Nanobody variants against a Branchiostoma CARD domain-containing protein

The target was a CARD domain-containing protein from the lancelet Branchiostoma, and the sequence used may represent a single domain.

Target sequence: MAESAELDETVVWSRDCLRRHRVRILDNMNDVTVRQVLDRLAERMSDEERERILCDGQVGVTTNDRIRNLLDTLPTKGQRTIDAFKRALWDCDCRFLVTEIDQIERQRES

Starting nanobody: QLQLVESGGGLVQPGGSLRLSCEASGFTVSDYDMGWYRQAPGKQRELVAYISDRGNIAYADSVKGRFTISRDNAKNTVYLQMNSLRPEDTAIYYCAKITLSDSGLLFYYWGKGTPVTVSS

The two are predicted to dock like this:
Amino acid sequence: MAESAELDETVVWSRDCLRRHRVRILDNMNDVTVRQVLDRLAERMSDEERERILCDGQVGVTTNDRIRNLLDTLPTKGQRTIDAFKRALWDCDCRFLVTEIDQIERQRES
Amino acid sequence: QLQLVESGGGLVQPGGSLRLSCEASGFTVSDYDMGWYRQAPGKQRELVAYISDRGNIAYADSVKGRFTISRDNAKNTVYLQMNSLRPEDTAIYYCAKITLSDSGLLFYYWGKGTPVTVSS
């Protein structure tokens, strides 16, 4: 039986979405990924913001600290930056994370 | 028209194997991100495995070492080989074409799914 594919589009990630999924994001990003994501956000973050997130000159900074700093900064930057963050996660092999968040959020809105 | 037709699901005992097929028409599977997703009753649909347009492959942790995604470009078909099946793998399995718009929206094109039941 020939069947047409069903189109479905994902939801936009709000600031509340980022707050709801904070632990999920922390559990699924690593040091390489956080740096690659920040590279893709370069046009939307100042050098000072990037330095505050990475804290590379400081001793004892963990990968989770860097991810928390990023997640604390994103809501202050506006929706276009949050959209760019989602795109960056997709491009940086966080597709399982992006899909999981999208599926949960779509069901919340239905 | 764009179509995704899944097949190969069924009832199997724990430890068994199944091979799912997703035959696509209306587009070339190697040009897009393609994925296998699954949804158990009352649960969210979750990504199980994907193969990117560049050929990169990844798996959910719960299926690594047991499932293998592949594609056959001559048949325009994506496969999911499922070995060492467990009751928690019971779900409807969906093939998907995934695209990302310039605005950051993901568009999922789903097949109708093929049911898999793993029980003794």

The site combined a helical surface, running from target Asp83 to Gln107, with the target's N-terminal loop. In the starting design, the first baseline, CDR1 and CDR2 faced the region around target Arg95, while CDR3 reached across target Trp90 and ran alongside the loop. All structures and binding effects described here were predicted by computation, not measured. Every replacement was in the nanobody, and three-letter names denote target residues unless marked as the binder's.

The first mutant changed glycine 104 to glutamate and leucine 106 to tryptophan in CDR3. The glycine had grazed Lys86 and Arg87, while the leucine lay against Thr10, Lys86 and Trp90. Predicted binding was essentially unchanged, and the baseline stayed. The tryptophan also reached Arg87 and Val98, but the wider contact brought the pair no evident benefit.

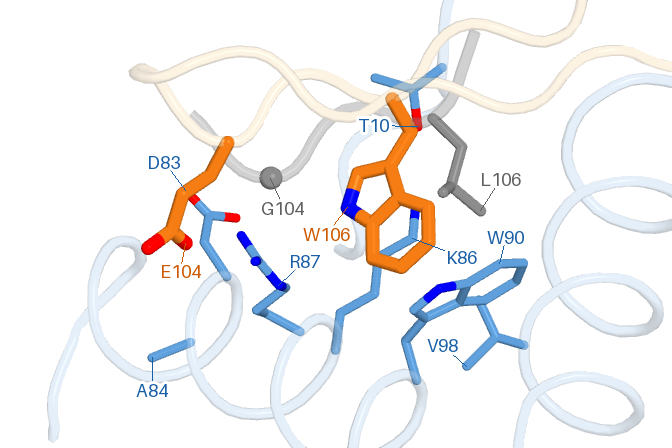
Leucine 106 to tryptophan and glycine 104 to glutamate near target Lys86, Arg87 and Trp90, with old side chains gray, new ones orange and target residues blue. Here and below, any dashes link polar atoms that lie close in one sampled model; the text follows the consensus of the predictions, so the two can differ.

Next came leucine 100 to asparagine, leucine 106 to aspartate and phenylalanine 107 to histidine. Both leucines had touched Trp90, and the phenylalanine had rested on Leu7 and Glu9. The mutant came out behind in the prediction. It could not be placed reliably, though polar groups plausibly suited these nonpolar contacts poorly.

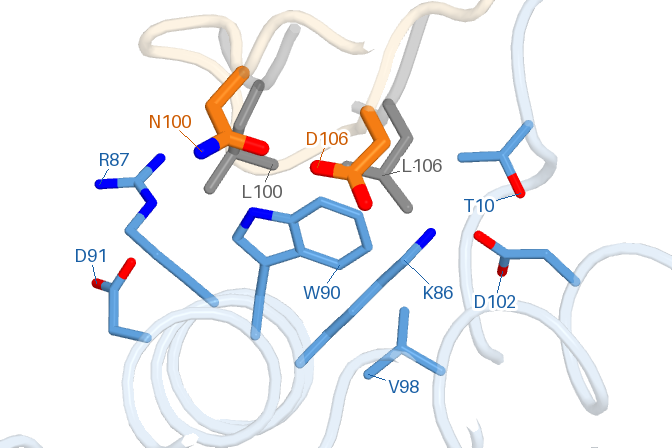
Leucine 106 to aspartate and leucine 100 to asparagine, overlaid near target Arg87 and Trp90.

Arginine 54 to tryptophan was paired with leucine 106 to tyrosine. The CDR2 arginine had sat near the similarly charged Arg95, and the leucine against Trp90. The pair was predicted to weaken binding. No dependable pose emerged to show why.

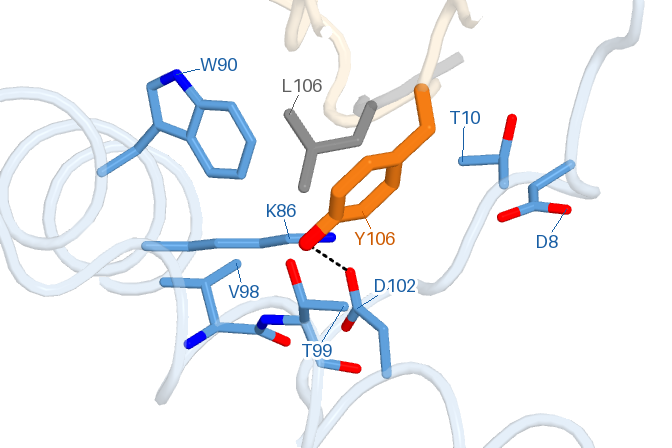
Leucine 106 to tyrosine near target Thr10, Trp90 and Val98.

Leucine 106 to isoleucine and phenylalanine 107 to isoleucine altered the segment lying across Trp90, Thr10 and Leu7. These replacements were predicted to impair binding. The pose was uncertain, but since both positions remained hydrophobic, shape may have mattered.

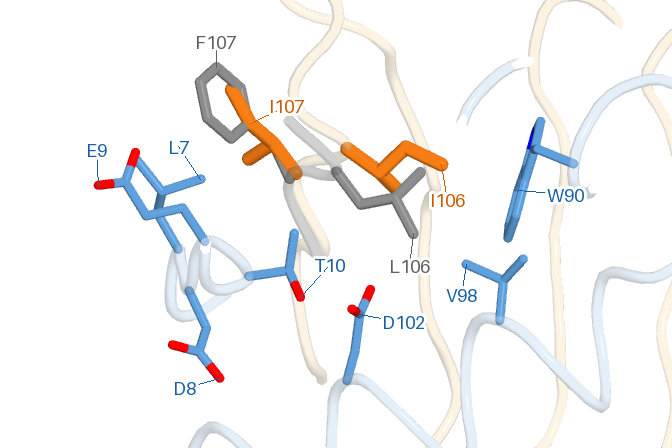
Leucine 106 and phenylalanine 107 to isoleucine, overlaid near target Leu7, Thr10 and Trp90.

Another mutant combined tyrosine 50 to leucine, isoleucine 98 to valine and leucine 106 to phenylalanine. The CDR2 tyrosine had hydrogen-bonded to Asp93 and Arg95 and touched Phe96, while the other two met Trp90. It came out about level in the prediction and was not kept. All three new side chains touched Trp90, perhaps offsetting the loss of the tyrosine's hydrogen bonds and a backbone bond to Thr10.

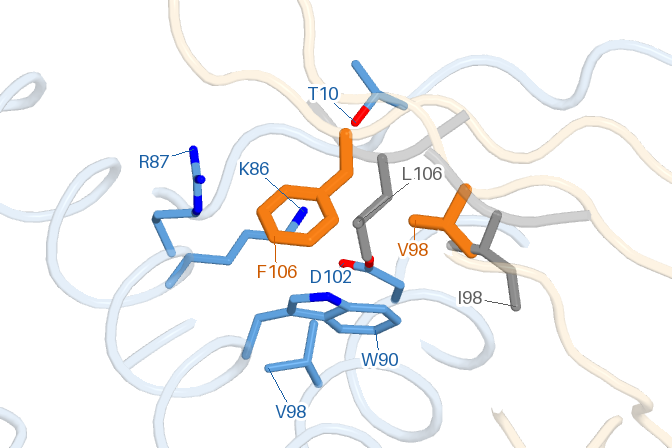
Leucine 106 to phenylalanine and isoleucine 98 to valine near target Lys86, Arg87 and Trp90.

Aspartate 33 to serine and tyrosine 50 to histidine changed two partners of Arg95. The CDR1 aspartate had formed a salt bridge with it and a hydrogen bond to Trp90. The modelled interface improved greatly, and this became the baseline. The serine hydrogen-bonded to Arg95 and the histidine lay against it, while binder Asp53 gained a salt bridge to Arg95 and binder Ser52 a hydrogen bond to Asp93. The smaller side chains may have let CDR2 settle more favorably.

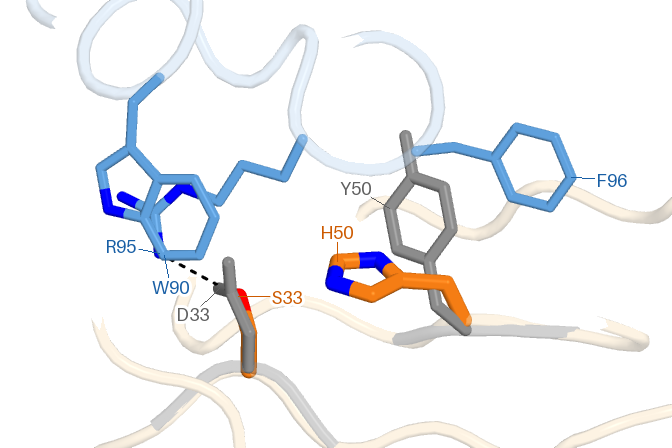
Tyrosine 50 to histidine and aspartate 33 to serine, overlaid near target Trp90, Arg95 and Phe96.

CDR3 then received leucine 100 to isoleucine, glycine 104 to alanine and tyrosine 108 to leucine. In this baseline, the leucine touched Arg87 and Trp90, and the glycine and tyrosine backbones bonded to Lys86 and Glu6, respectively. The mutant came out ahead in the prediction, and all three replacements were carried forward. The isoleucine kept the same neighbors, the alanine added packing against Asp83 and Lys86, and the new leucine made only glancing contact. The added packing may have helped, although no replacement was tested alone.

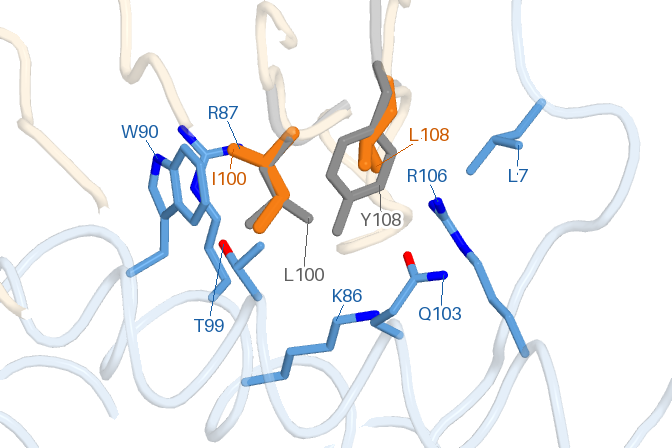
Tyrosine 108 to leucine and leucine 100 to isoleucine near target Leu7, Arg87, Trp90 and Arg106.

Serine 33 to aspartate returned the starting residue to a position touching Trp90 and hydrogen-bonding to Arg95. It was predicted to strengthen binding and joined the baseline. The aspartate restored the salt bridge to Arg95, the likely source of the gain. This also suggested that the earlier pair had owed its advantage to binder His50.

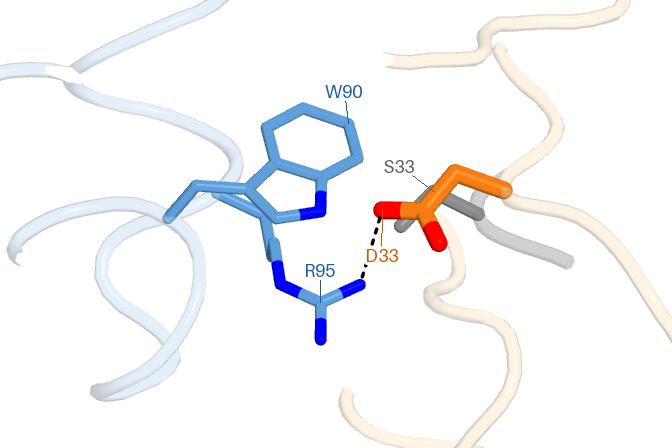
Serine 33 to aspartate beside target Trp90 and Arg95.

Histidine 50 to tyrosine, isoleucine 100 to leucine and phenylalanine 107 to valine followed. The histidine had contacted Arg95, Phe96 and Thr99, the isoleucine Arg87 and Trp90, and the phenylalanine Leu7 and Thr10. The mutant fell far behind in the prediction and had no trustworthy pose. Undoing earlier replacements, removing the ring from the target loop, or both could have been responsible.

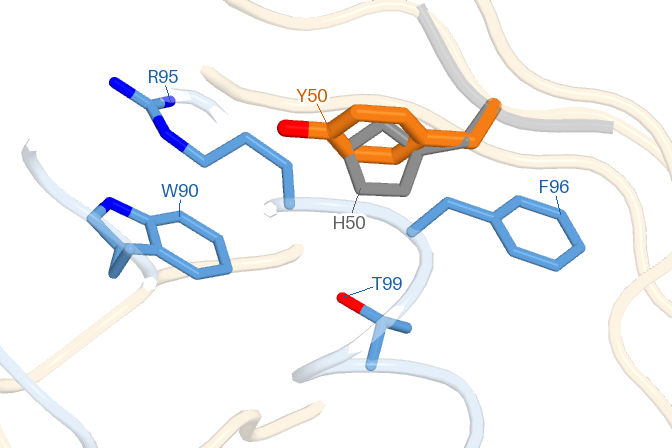
Histidine 50 to tyrosine, overlaid near target Arg95, Phe96 and Thr99.

Alanine 58 to phenylalanine and alanine 104 to glutamate enlarged one residue touching Phe96 and another touching Asp83, Lys86 and Arg87. The modelled interface deteriorated sharply. The phenylalanine stayed on Phe96, and the glutamate formed a salt bridge with Arg87 while binder Asp102 lost its own. One bridge may simply have displaced another, with the added bulk at either position carrying a cost.

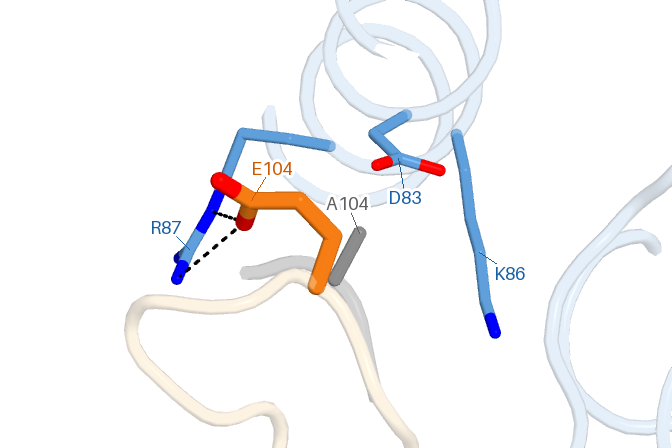
Alanine 104 to glutamate beside target Asp83, Lys86 and Arg87.

The next mutant carried aspartate 33 to tyrosine, arginine 54 to aspartate and alanine 104 to tyrosine. The old residues had respectively paired with Arg95, bonded to the Asp91 backbone and nestled against Asp83, Lys86 and Arg87. It was predicted to weaken binding greatly. Binder Tyr33 touched Trp90 and Arg95 without a salt bridge, binder Asp54 approached the negative Asp93, and binder Tyr104 packed only against Asp83. Poorer charge matching probably contributed.

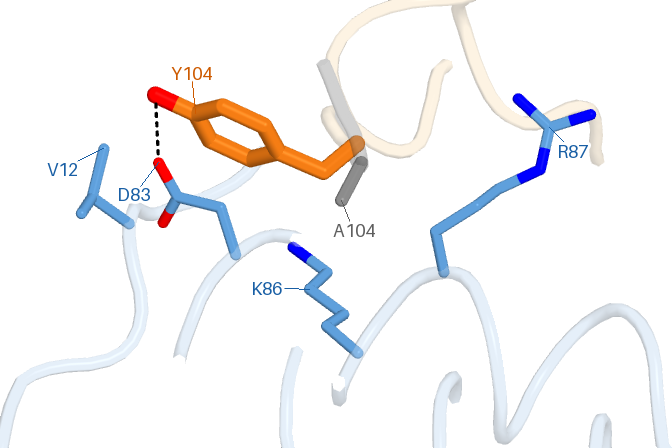
Alanine 104 to tyrosine near target Val12, Asp83, Lys86 and Arg87.

Alanine 104 to tyrosine was also combined with histidine 50 to aspartate and aspartate 102 to glutamine. The histidine had rested on Arg95, Phe96 and Thr99, while the aspartate bridged to Arg87, which the alanine also touched. This set came out far behind in the prediction. Its placement was unresolved, so lost packing and charge pairing remained only possible causes.

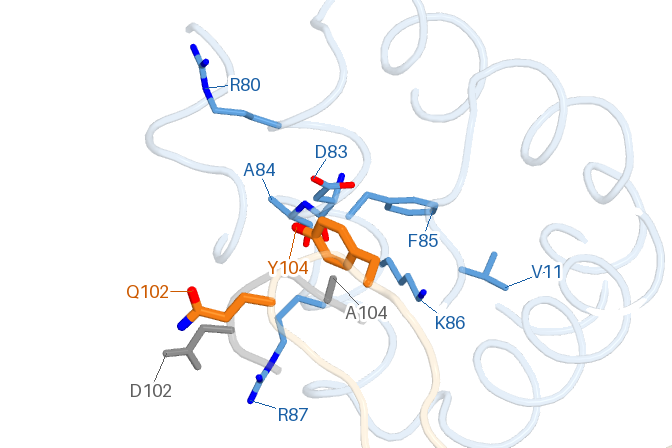
Alanine 104 to tyrosine and aspartate 102 to glutamine, overlaid near target Asp83, Lys86 and Arg87.

Leucine 105 to proline accompanied leucine 108 to isoleucine. The former leucine had touched Thr10, while the latter met Arg106 and paired its backbone with that of Asp8. The mutant was predicted to impair binding severely. No pose was convincing, but proline and a beta-branched residue could both have restricted the shape of CDR3.

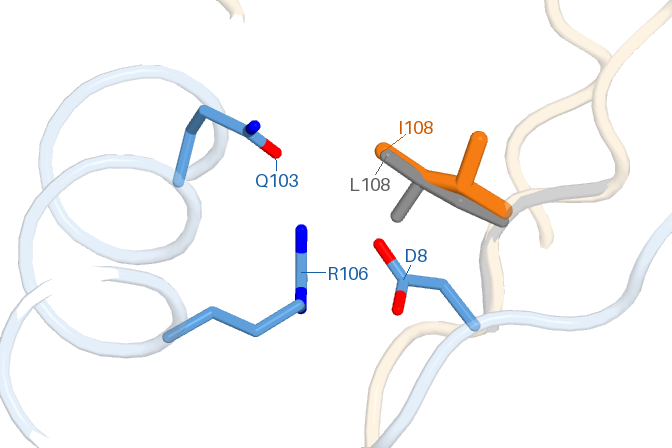
Leucine 108 to isoleucine, overlaid near target Asp8, Gln103 and Arg106.

Serine 52 to glycine and serine 101 to tyrosine replaced one residue that skimmed Arg95 and another whose backbone bonded to Arg87. The prediction put this mutant far behind. It lacked a reliable pose, and the modest original contacts did not explain so large a loss.

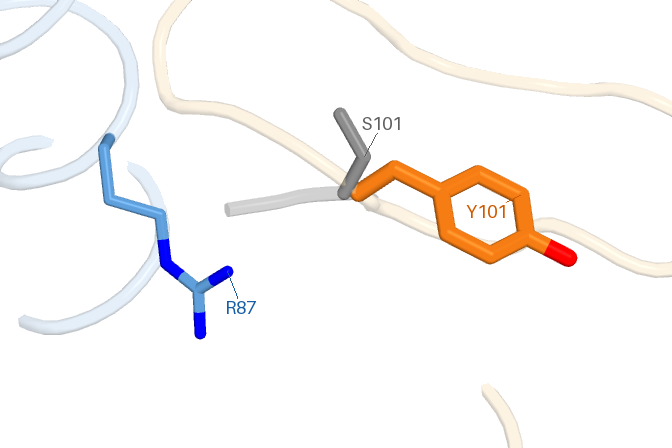
Serine 101 to tyrosine, overlaid beside target Arg87.

Serine 103 to aspartate came with leucine 106 to phenylalanine. The serine had only brushed Asp83, whereas the leucine now sat among target Trp90, Val98, Thr99 and Asp102. The modelled interface deteriorated markedly. The phenylalanine kept those neighbors and added Thr10 and Lys86, but the aspartate found no steady partner, and nearby CDR3 residues lost some packing. A shifted loop or added negative charge near Asp83 may have outweighed the gains.

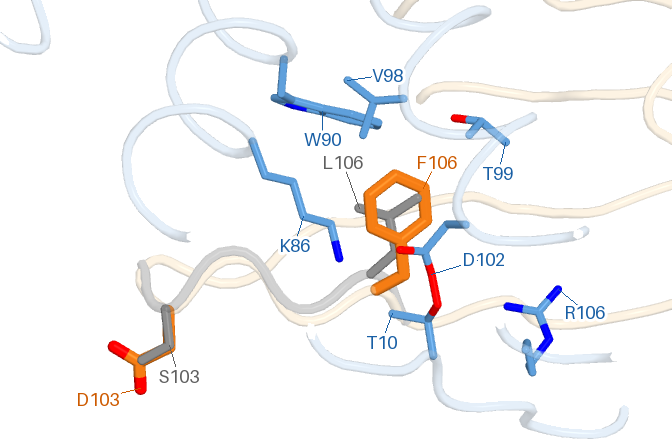
Leucine 106 to phenylalanine and serine 103 to aspartate, with target Thr10, Lys86, Trp90 and Val98.

Asparagine 56 to lysine replaced a CDR2 residue hydrogen-bonded to Asp93. Predicted binding hardly moved, and the baseline was retained. The lysine lay against Asp93 without a salt bridge, suggesting that the original hydrogen bond was dispensable.

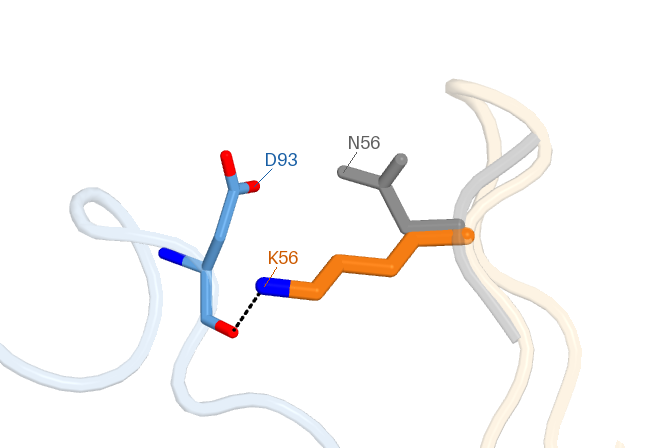
Asparagine 56 to lysine beside target Asp93.

Arginine 54 to tyrosine, leucine 105 to tyrosine and phenylalanine 107 to arginine were made together. The arginine had bonded to the Asp91 backbone, the leucine had touched Thr10, and the phenylalanine both Leu7 and Thr10. The combination was predicted to weaken binding. Binder Tyr54 hydrogen-bonded to Asp93 and binder Tyr105 stayed on Thr10, but binder Arg107 scarcely reached the target loop. Lost hydrophobic packing there was a plausible cause.

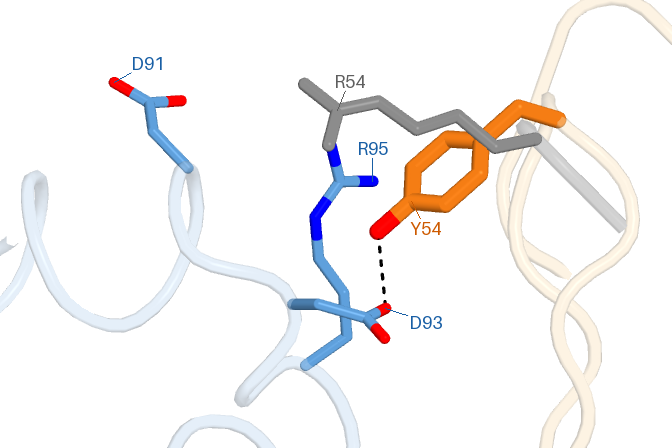
Arginine 54 to tyrosine near target Asp91, Asp93 and Arg95.

Isoleucine 98 to histidine and tyrosine 109 to lysine changed residues resting on Trp90 and Leu7, respectively. The modelled interface deteriorated greatly. Neither new side chain made more than faint contact, so the loss probably reflected poorer coverage of these nonpolar surfaces.

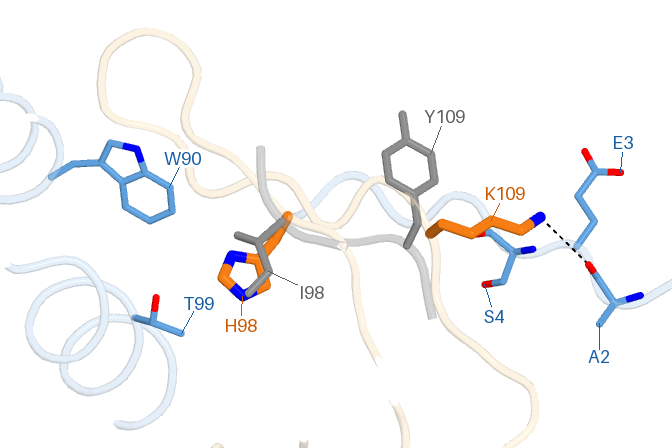
Tyrosine 109 to lysine and isoleucine 98 to histidine, overlaid near target Ser4, Trp90 and Thr99.

The best design overall carried tyrosine 50 to histidine, leucine 100 to isoleucine, glycine 104 to alanine and tyrosine 108 to leucine, with binder Asp33 as at the start. It came out far ahead of the starting nanobody in the prediction, with a confidently modelled interface.

Final nanobody: QLQLVESGGGLVQPGGSLRLSCEASGFTVSDYDMGWYRQAPGKQRELVAHISDRGNIAYADSVKGRFTISRDNAKNTVYLQMNSLRPEDTAIYYCAKITISDSALLFLYWGKGTPVTVSS

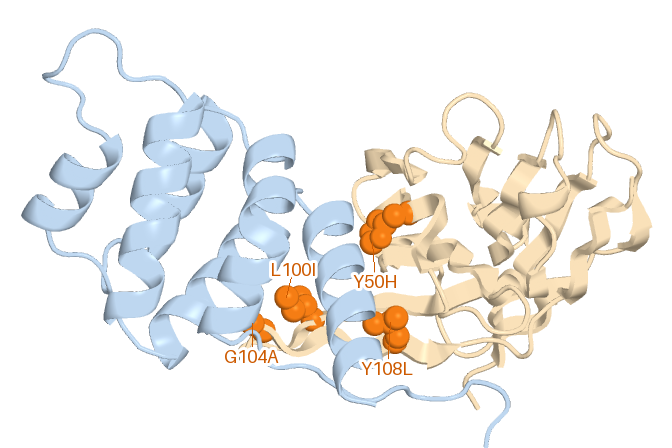
The final complex, with the target pale blue, the binder pale orange and side chains that differ from the start as orange spheres.

The predictions favored a binder that met Arg95 with negative charge and covered Trp90 and Leu7 with hydrophobic side chains. Binder Asp33 had the most direct support, with binder Asp53 and His50 completing the contacts around Arg95. Binder Ile98, Ile100 and Leu106 covered target Trp90, while binder Phe107 and Tyr109 lay on target Leu7. The favored CDR3 also had a small alanine at 104, an aspartate at 102 paired with Arg87, and backbone hydrogen bonds from position 108 and nearby framework position 110 to the target loop. Although the evidence came from combined replacements, the predictions disfavored polar residues at binder positions 98, 100, 106, 107 and 109, large residues in place of alanine 104, proline at 105, and an acidic residue at 54 near target Asp93.